Client: What surface of the target does this nanobody cover?

Consultant: The target is an archaeal protein containing a type IV restriction endonuclease Mrr domain. The nanobody lies across several strands and reaches a neighboring loop and helix. Every structure here, like every gain, loss or tie, is a computational estimate rather than a measurement.

Client: The target sequence is: MSRGSLIELASKYFRQNGYTIEKDAVLEGISGLPRKFDMVIRKGKEQHSVWIKDWKRTVGVNIVINMDKASEDVGFPKPVMISDKFSGHAKAYANRRGITLLSKRQILRMLG

The starting nanobody is: EVQLVESGGGLVQAGGSLRLSCVASGIDIDDNYLAWYRQPPGNERDWVATIVSSKLYYADSVKGRFTVSRDNAKNTLYLQMNSLEPEDTATYYCWDQDDDIWGQGTLVTVSS

Numbering sequentially along each chain, what touches what?

Consultant: The binder's Y33, W47, T50 and Y57 gather around target P34, while its V52 rests against target V26 and K36. CDR3 positions 97 to 100 meet target K36, W51, K53, R57 and I63. Each step mutates the parent sequence, meaning the best binder so far.

Client: Start with Y57W in CDR2, where the tyrosine lies against target V26 and P34. Is the variant predicted to bind more strongly or more weakly than the parent?

Consultant: More strongly, so it becomes the parent. Tryptophan keeps both contacts, and its broader ring probably covers this nonpolar patch more fully.

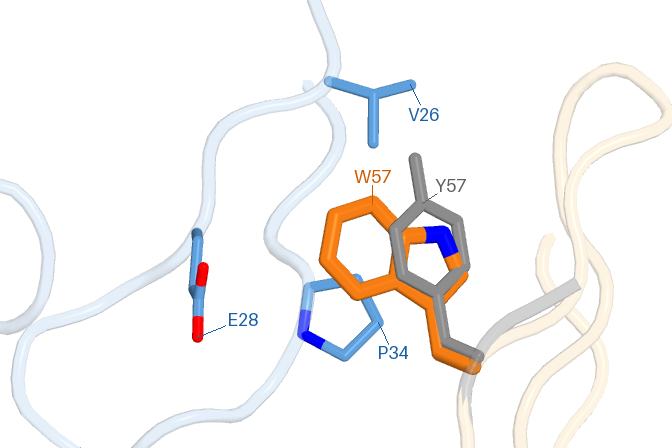
Y57W beside target V26, E28 and P34, with the old side chain gray, the new one orange and target residues blue. The close-ups each come from a single predicted structure, whose polar contacts are dashed; the text counts only contacts that most of the models share.

Client: In CDR3, Q97 rests on target W51. Is Q97N expected to increase affinity?

Consultant: No, a large decrease is expected, and the complex cannot be modelled reliably. Asparagine keeps the amide but is one carbon shorter, so it may fall short of W51.

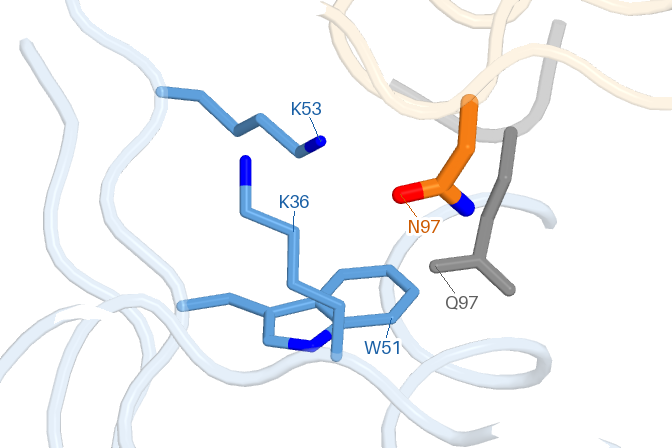
Q97N with target K36, W51 and K53.

Client: Now Y33R+Q97H. In CDR1, Y33 hydrogen-bonds to the backbone of target P34 and presses against P34 and K36, while Q97 touches target W51. Quick check: gain, loss or wash?

Consultant: A large predicted loss, with no dependable binding geometry. Two contact residues change together, so this step cannot apportion the blame.

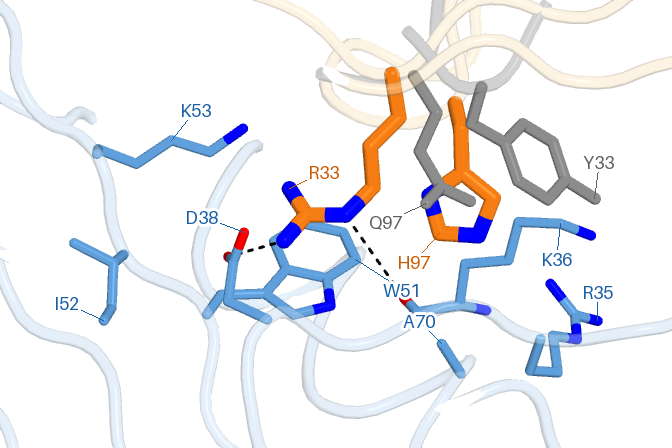
Y33R+Q97H with target R35, K36, D38, W51, I52, K53 and A70.

Client: Take Y33R alone, replacing that ring against target P34 and K36. Is it an improvement or a regression?

Consultant: A severe predicted regression, again with the binder's placement uncertain. Y33R is therefore damaging without Q97H. Arginine probably cannot reproduce the ring's fit and hydrogen bond, and it brings positive charge near target K36.

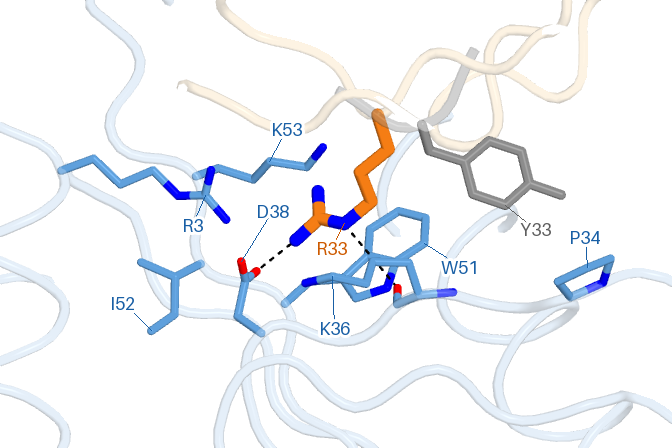
Y33R with target R3, P34, K36, D38, W51, I52 and K53.

Client: The binder's S53, in CDR2, only grazes target V26. Is S53D stronger or weaker?

Consultant: Much weaker in the prediction, with no convincing docked arrangement. So light a contact hardly explains that, though a charge beside nonpolar V26 may be costly.

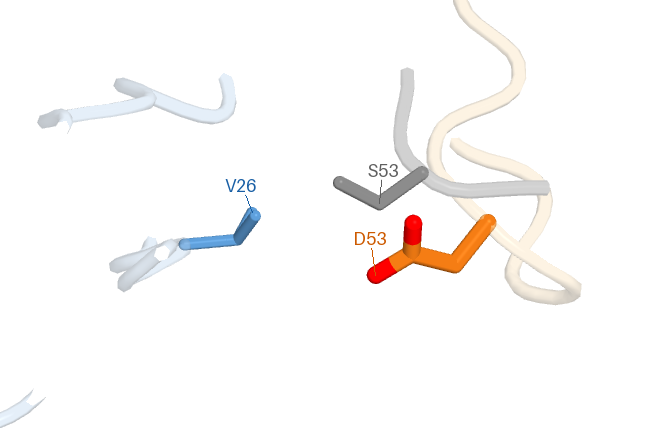
S53D with target V26.

Client: W95, at the base of CDR3, just brushes target N66. Is W95N expected to raise affinity?

Consultant: No, a steep drop is expected, and the model settles on no clear complex. The contact seems too small to account for it. The large ring may instead support the shape of CDR3.

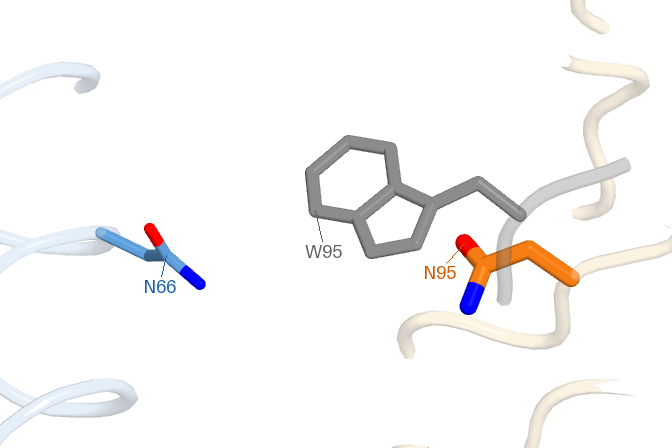
W95N with target N66.

Client: The binder's D98 forms a salt bridge with target K36 and a backbone hydrogen bond to target K53. Is D98E a gain, loss or wash?

Consultant: A predicted wash, so the parent stays. Glutamate keeps the salt bridge but loses the backbone bond. Retaining the charge pair apparently makes the extra length tolerable.

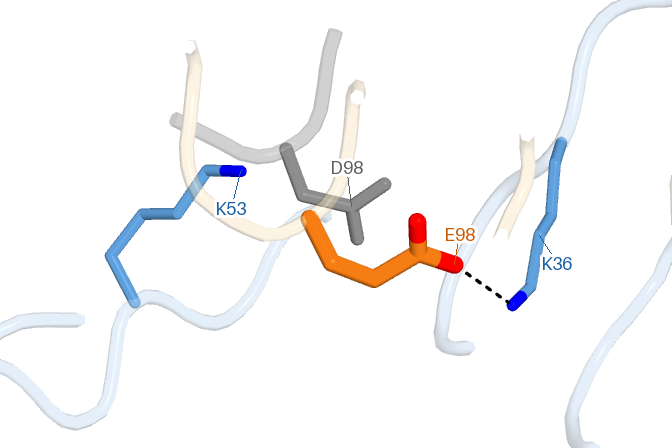
D98E with target K36 and K53.

Client: Next is Y33V+D99Y. Y33 has its contacts with target P34 and K36, and D99 hydrogen-bonds through its backbone to target R57. Improvement or regression?

Consultant: A major predicted regression, without a trustworthy structure. Valine lacks the ring and hydroxyl of Y33, which is a plausible cause, but the two mutations cannot be separated here.

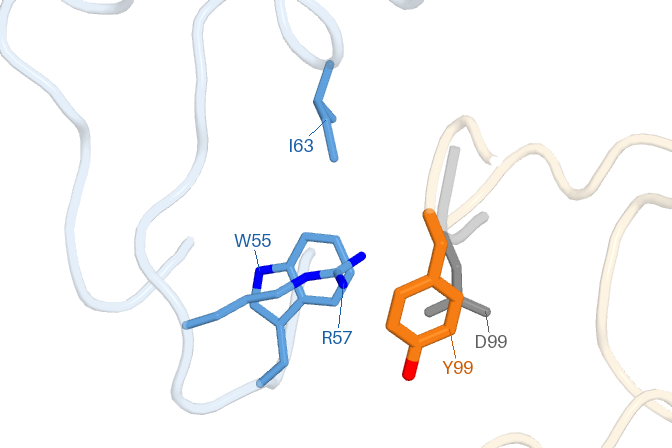
D99Y with target W55, R57 and I63, shown with the variant laid onto the earlier design's pose.

Client: Y33F removes just the hydroxyl from the residue that bonds to target P34 and leans on P34 and K36. Stronger or weaker?

Consultant: Far weaker, as modelled. Phenylalanine still touches both residues, but the hydrogen bond disappears. That suggests the hydroxyl is crucial, perhaps because it fixes the ring against the target backbone.

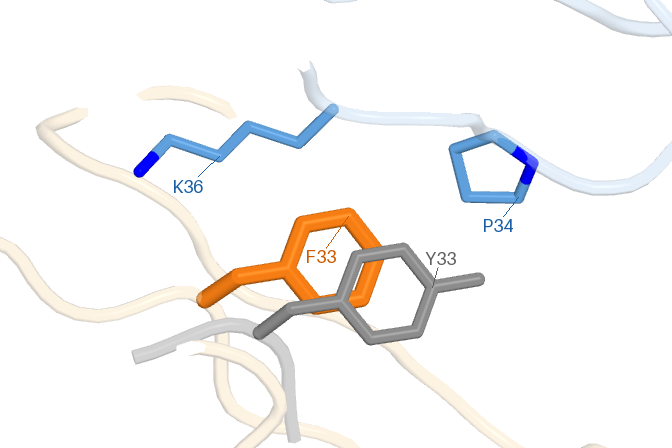
Y33F with target P34 and K36.

Client: Back to D98, with its salt bridge to target K36 and backbone bond to target K53. Should D98Q increase affinity?

Consultant: No, a decrease is expected. The backbone bond survives, but the salt bridge does not. Since similarly sized glutamate is tolerated, the likely cost is losing the charge with nothing to replace it.

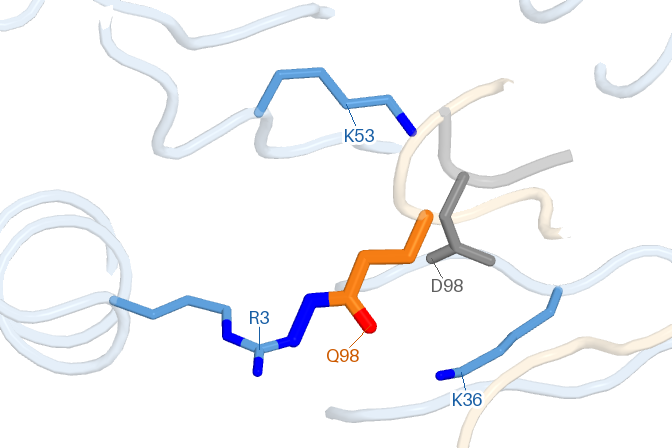
D98Q with target R3, K36 and K53.

Client: What about Q97E, where glutamine sits against target W51: gain, loss or wash?

Consultant: A predicted gain, and the parent now carries Y57W+Q97E. Glutamate still rests on W51, so the contacts alone do not explain it. It preserves glutamine's shape, and its negative charge may suit the nearby target lysines.

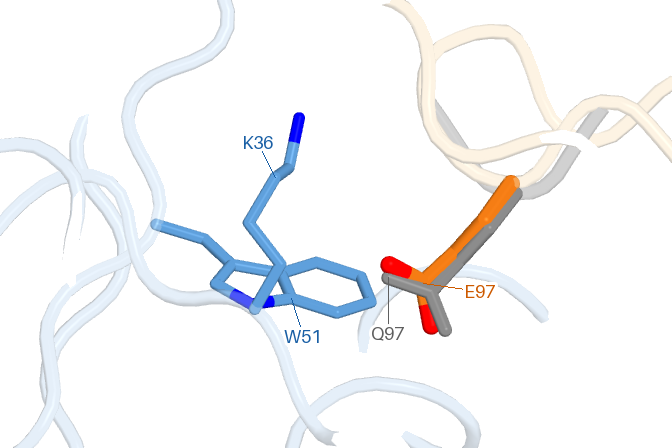
Q97E with target K36 and W51.

Client: In this parent, D98 still pairs with target K36 and bonds to target K53. Is D98Y an improvement or a regression?

Consultant: A large predicted regression, leaving the binding mode unresolved. The salt bridge is given up, and in this sequence the bulky ring apparently finds nothing to compensate.

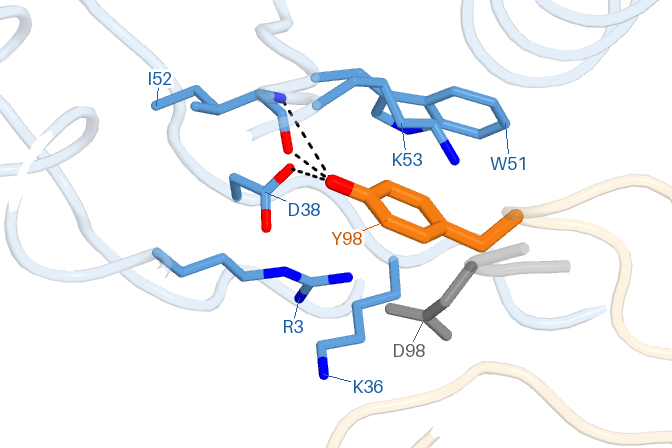
D98Y with target R3, K36, D38, W51, I52 and K53.

Client: D98R reverses the charge facing target K36, at the position that also bonds to target K53. Stronger or weaker?

Consultant: Predicted to be much weaker. Arginine keeps the backbone bond and finds a salt bridge with target D38, while the binder's D99 gains contact with target W55. However, the K36 pairing is gone, arginine sits near positive K53, and the binder's Y33 loses touch with K36. Those costs seem to outweigh the additions.

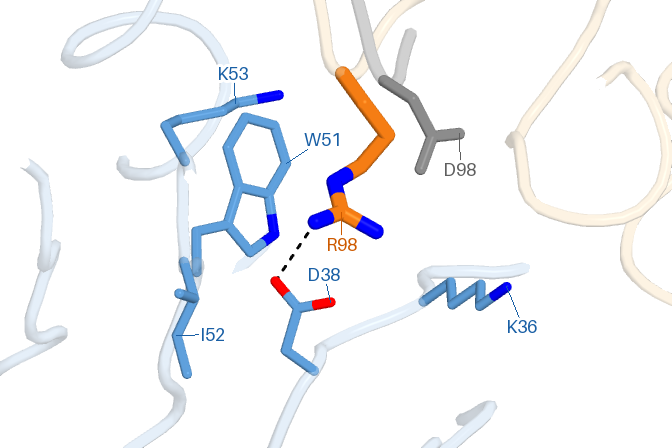
D98R with target K36, D38, W51, I52 and K53.

Client: Y33W enlarges the ring that meets target P34 and K36 and bonds to the P34 backbone. Is higher affinity expected?

Consultant: No, a sharp fall is expected, and no credible complex emerges. Tryptophan can donate a hydrogen bond, but from a different place, and its bulk may not fit.

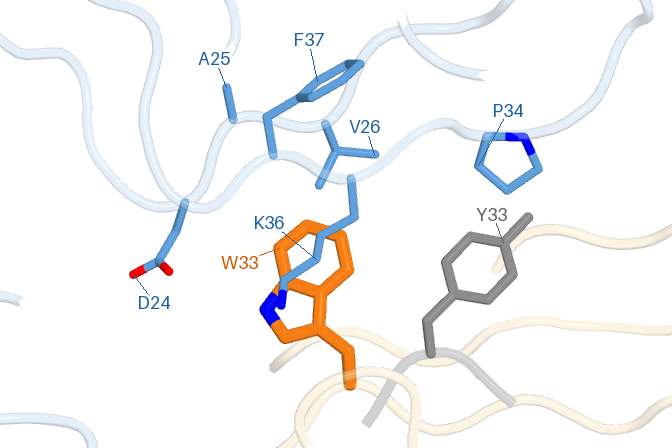
Y33W with target D24, A25, V26, P34, K36 and F37.

Client: Y33S keeps a hydroxyl but removes the ring lying against target P34 and K36. Gain, loss or wash?

Consultant: A heavy predicted loss, with the binder's position in doubt. Serine is probably too short either to reach the P34 backbone or to fill the ring's space.

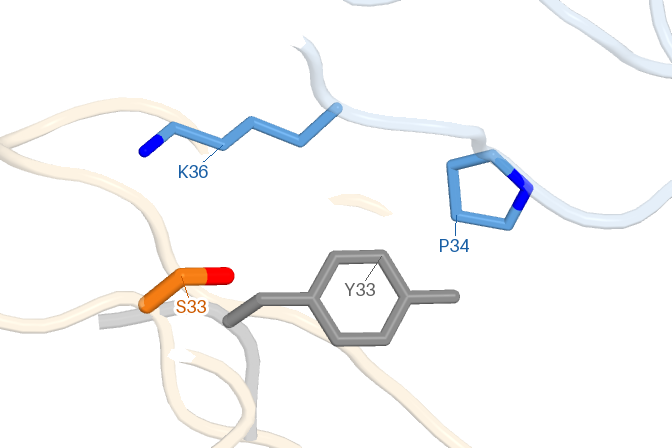
Y33S with target P34 and K36.

Client: The binder's E97 lies on target W51. Is E97F an improvement or a regression?

Consultant: A large predicted regression, with no reliable fit to inspect. An aromatic neighbor does not guarantee room for another ring. This site seems to prefer the slender, polar shape of glutamate or glutamine.

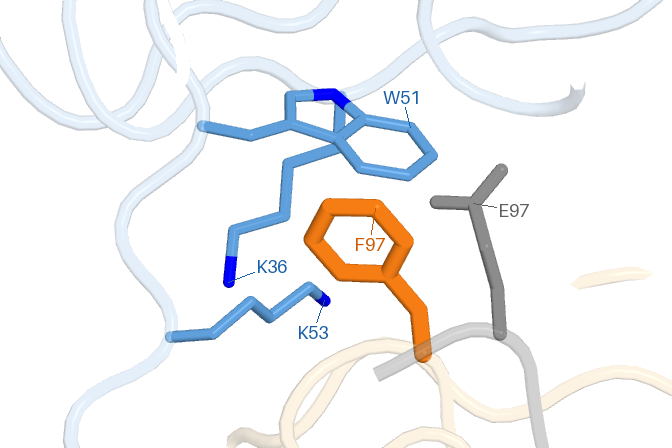
E97F with target K36, W51 and K53.

Client: Consider Y33F again, now with E97 present. Y33 has the same hydrogen bond and contacts at target P34 and K36. Stronger or weaker?

Consultant: Far weaker by prediction, and this time even the docking is uncertain. E97 evidently does not make up for the missing hydroxyl.

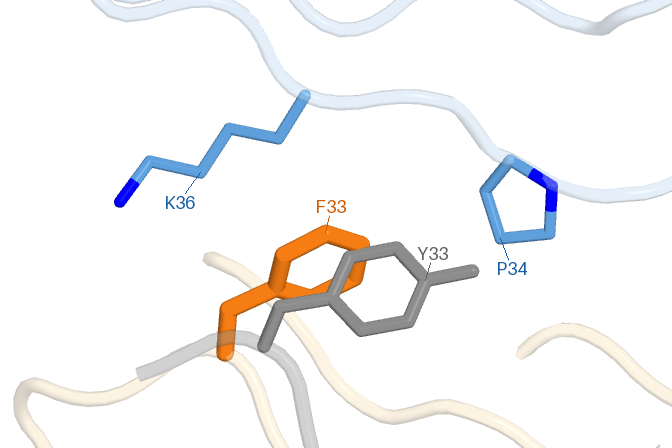
Y33F in the E97 parent, with target P34 and K36.

Client: Now D98Y+D99Y. D98 has its salt bridge to target K36 and backbone bond to target K53. D99 has both a salt bridge and a backbone bond to target R57. Is an increase in affinity expected?

Consultant: Yes, an increase is expected, and both mutations are kept. Y98 lies against target K53 and W55 and adds a hydrogen bond to the backbone of target D54, while Y99 also rests on W55. The backbone bonds to K53 and R57 persist. Both salt bridges go, as does the contact between the binder's Y33 and target K36.

The two rings plausibly repay those losses by covering the W55 loop together. D98Y alone fares badly in the same parent, so its benefit, if any, depends on D99Y. There is no step with D99Y alone to show what it contributes independently.

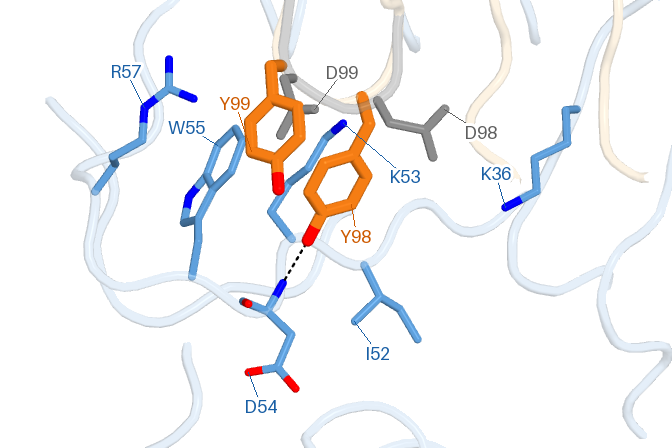
D98Y+D99Y with target K36, I52, K53, D54, W55 and R57.

Client: Which design comes out best overall?

Consultant: Y57W+Q97E+D98Y+D99Y, which is predicted to bind far better than the starting nanobody and has a confidently modelled interface. Its sequence is: EVQLVESGGGLVQAGGSLRLSCVASGIDIDDNYLAWYRQPPGNERDWVATIVSSKLWYADSVKGRFTVSRDNAKNTLYLQMNSLEPEDTATYYCWDEYYDIWGQGTLVTVSS

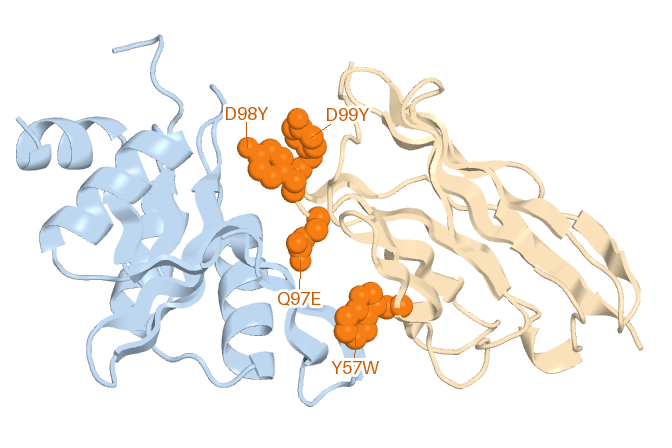
The whole final complex, with the target pale blue, the binder pale orange and side chains that differ from the start as orange spheres.

Client: So what does this target want from a binder?

Consultant: Around target P34, the predictions favor tyrosine at binder position 33, apparently for both its ring and its hydroxyl. They also favor tryptophan at 57, which in the final model spans target V26, E28 and P34. The binder's W47, T50 and V52 complete that patch, and its D100 hydrogen-bonds to target N66, though none of these four is varied.

In CDR3, the predictions favor glutamate at 97 against target W51, and tyrosines together at 98 and 99 against target W55, with backbone bonds to K53 and R57. While 99 remains aspartate, they favor an acidic residue at 98 to pair with target K36.

They argue against replacing Y33, putting a shorter or aromatic side chain at 97, and placing glutamine, arginine or a lone tyrosine at 98. They also disfavor S53D and W95N, so even binder residues that hardly meet the target deserve caution.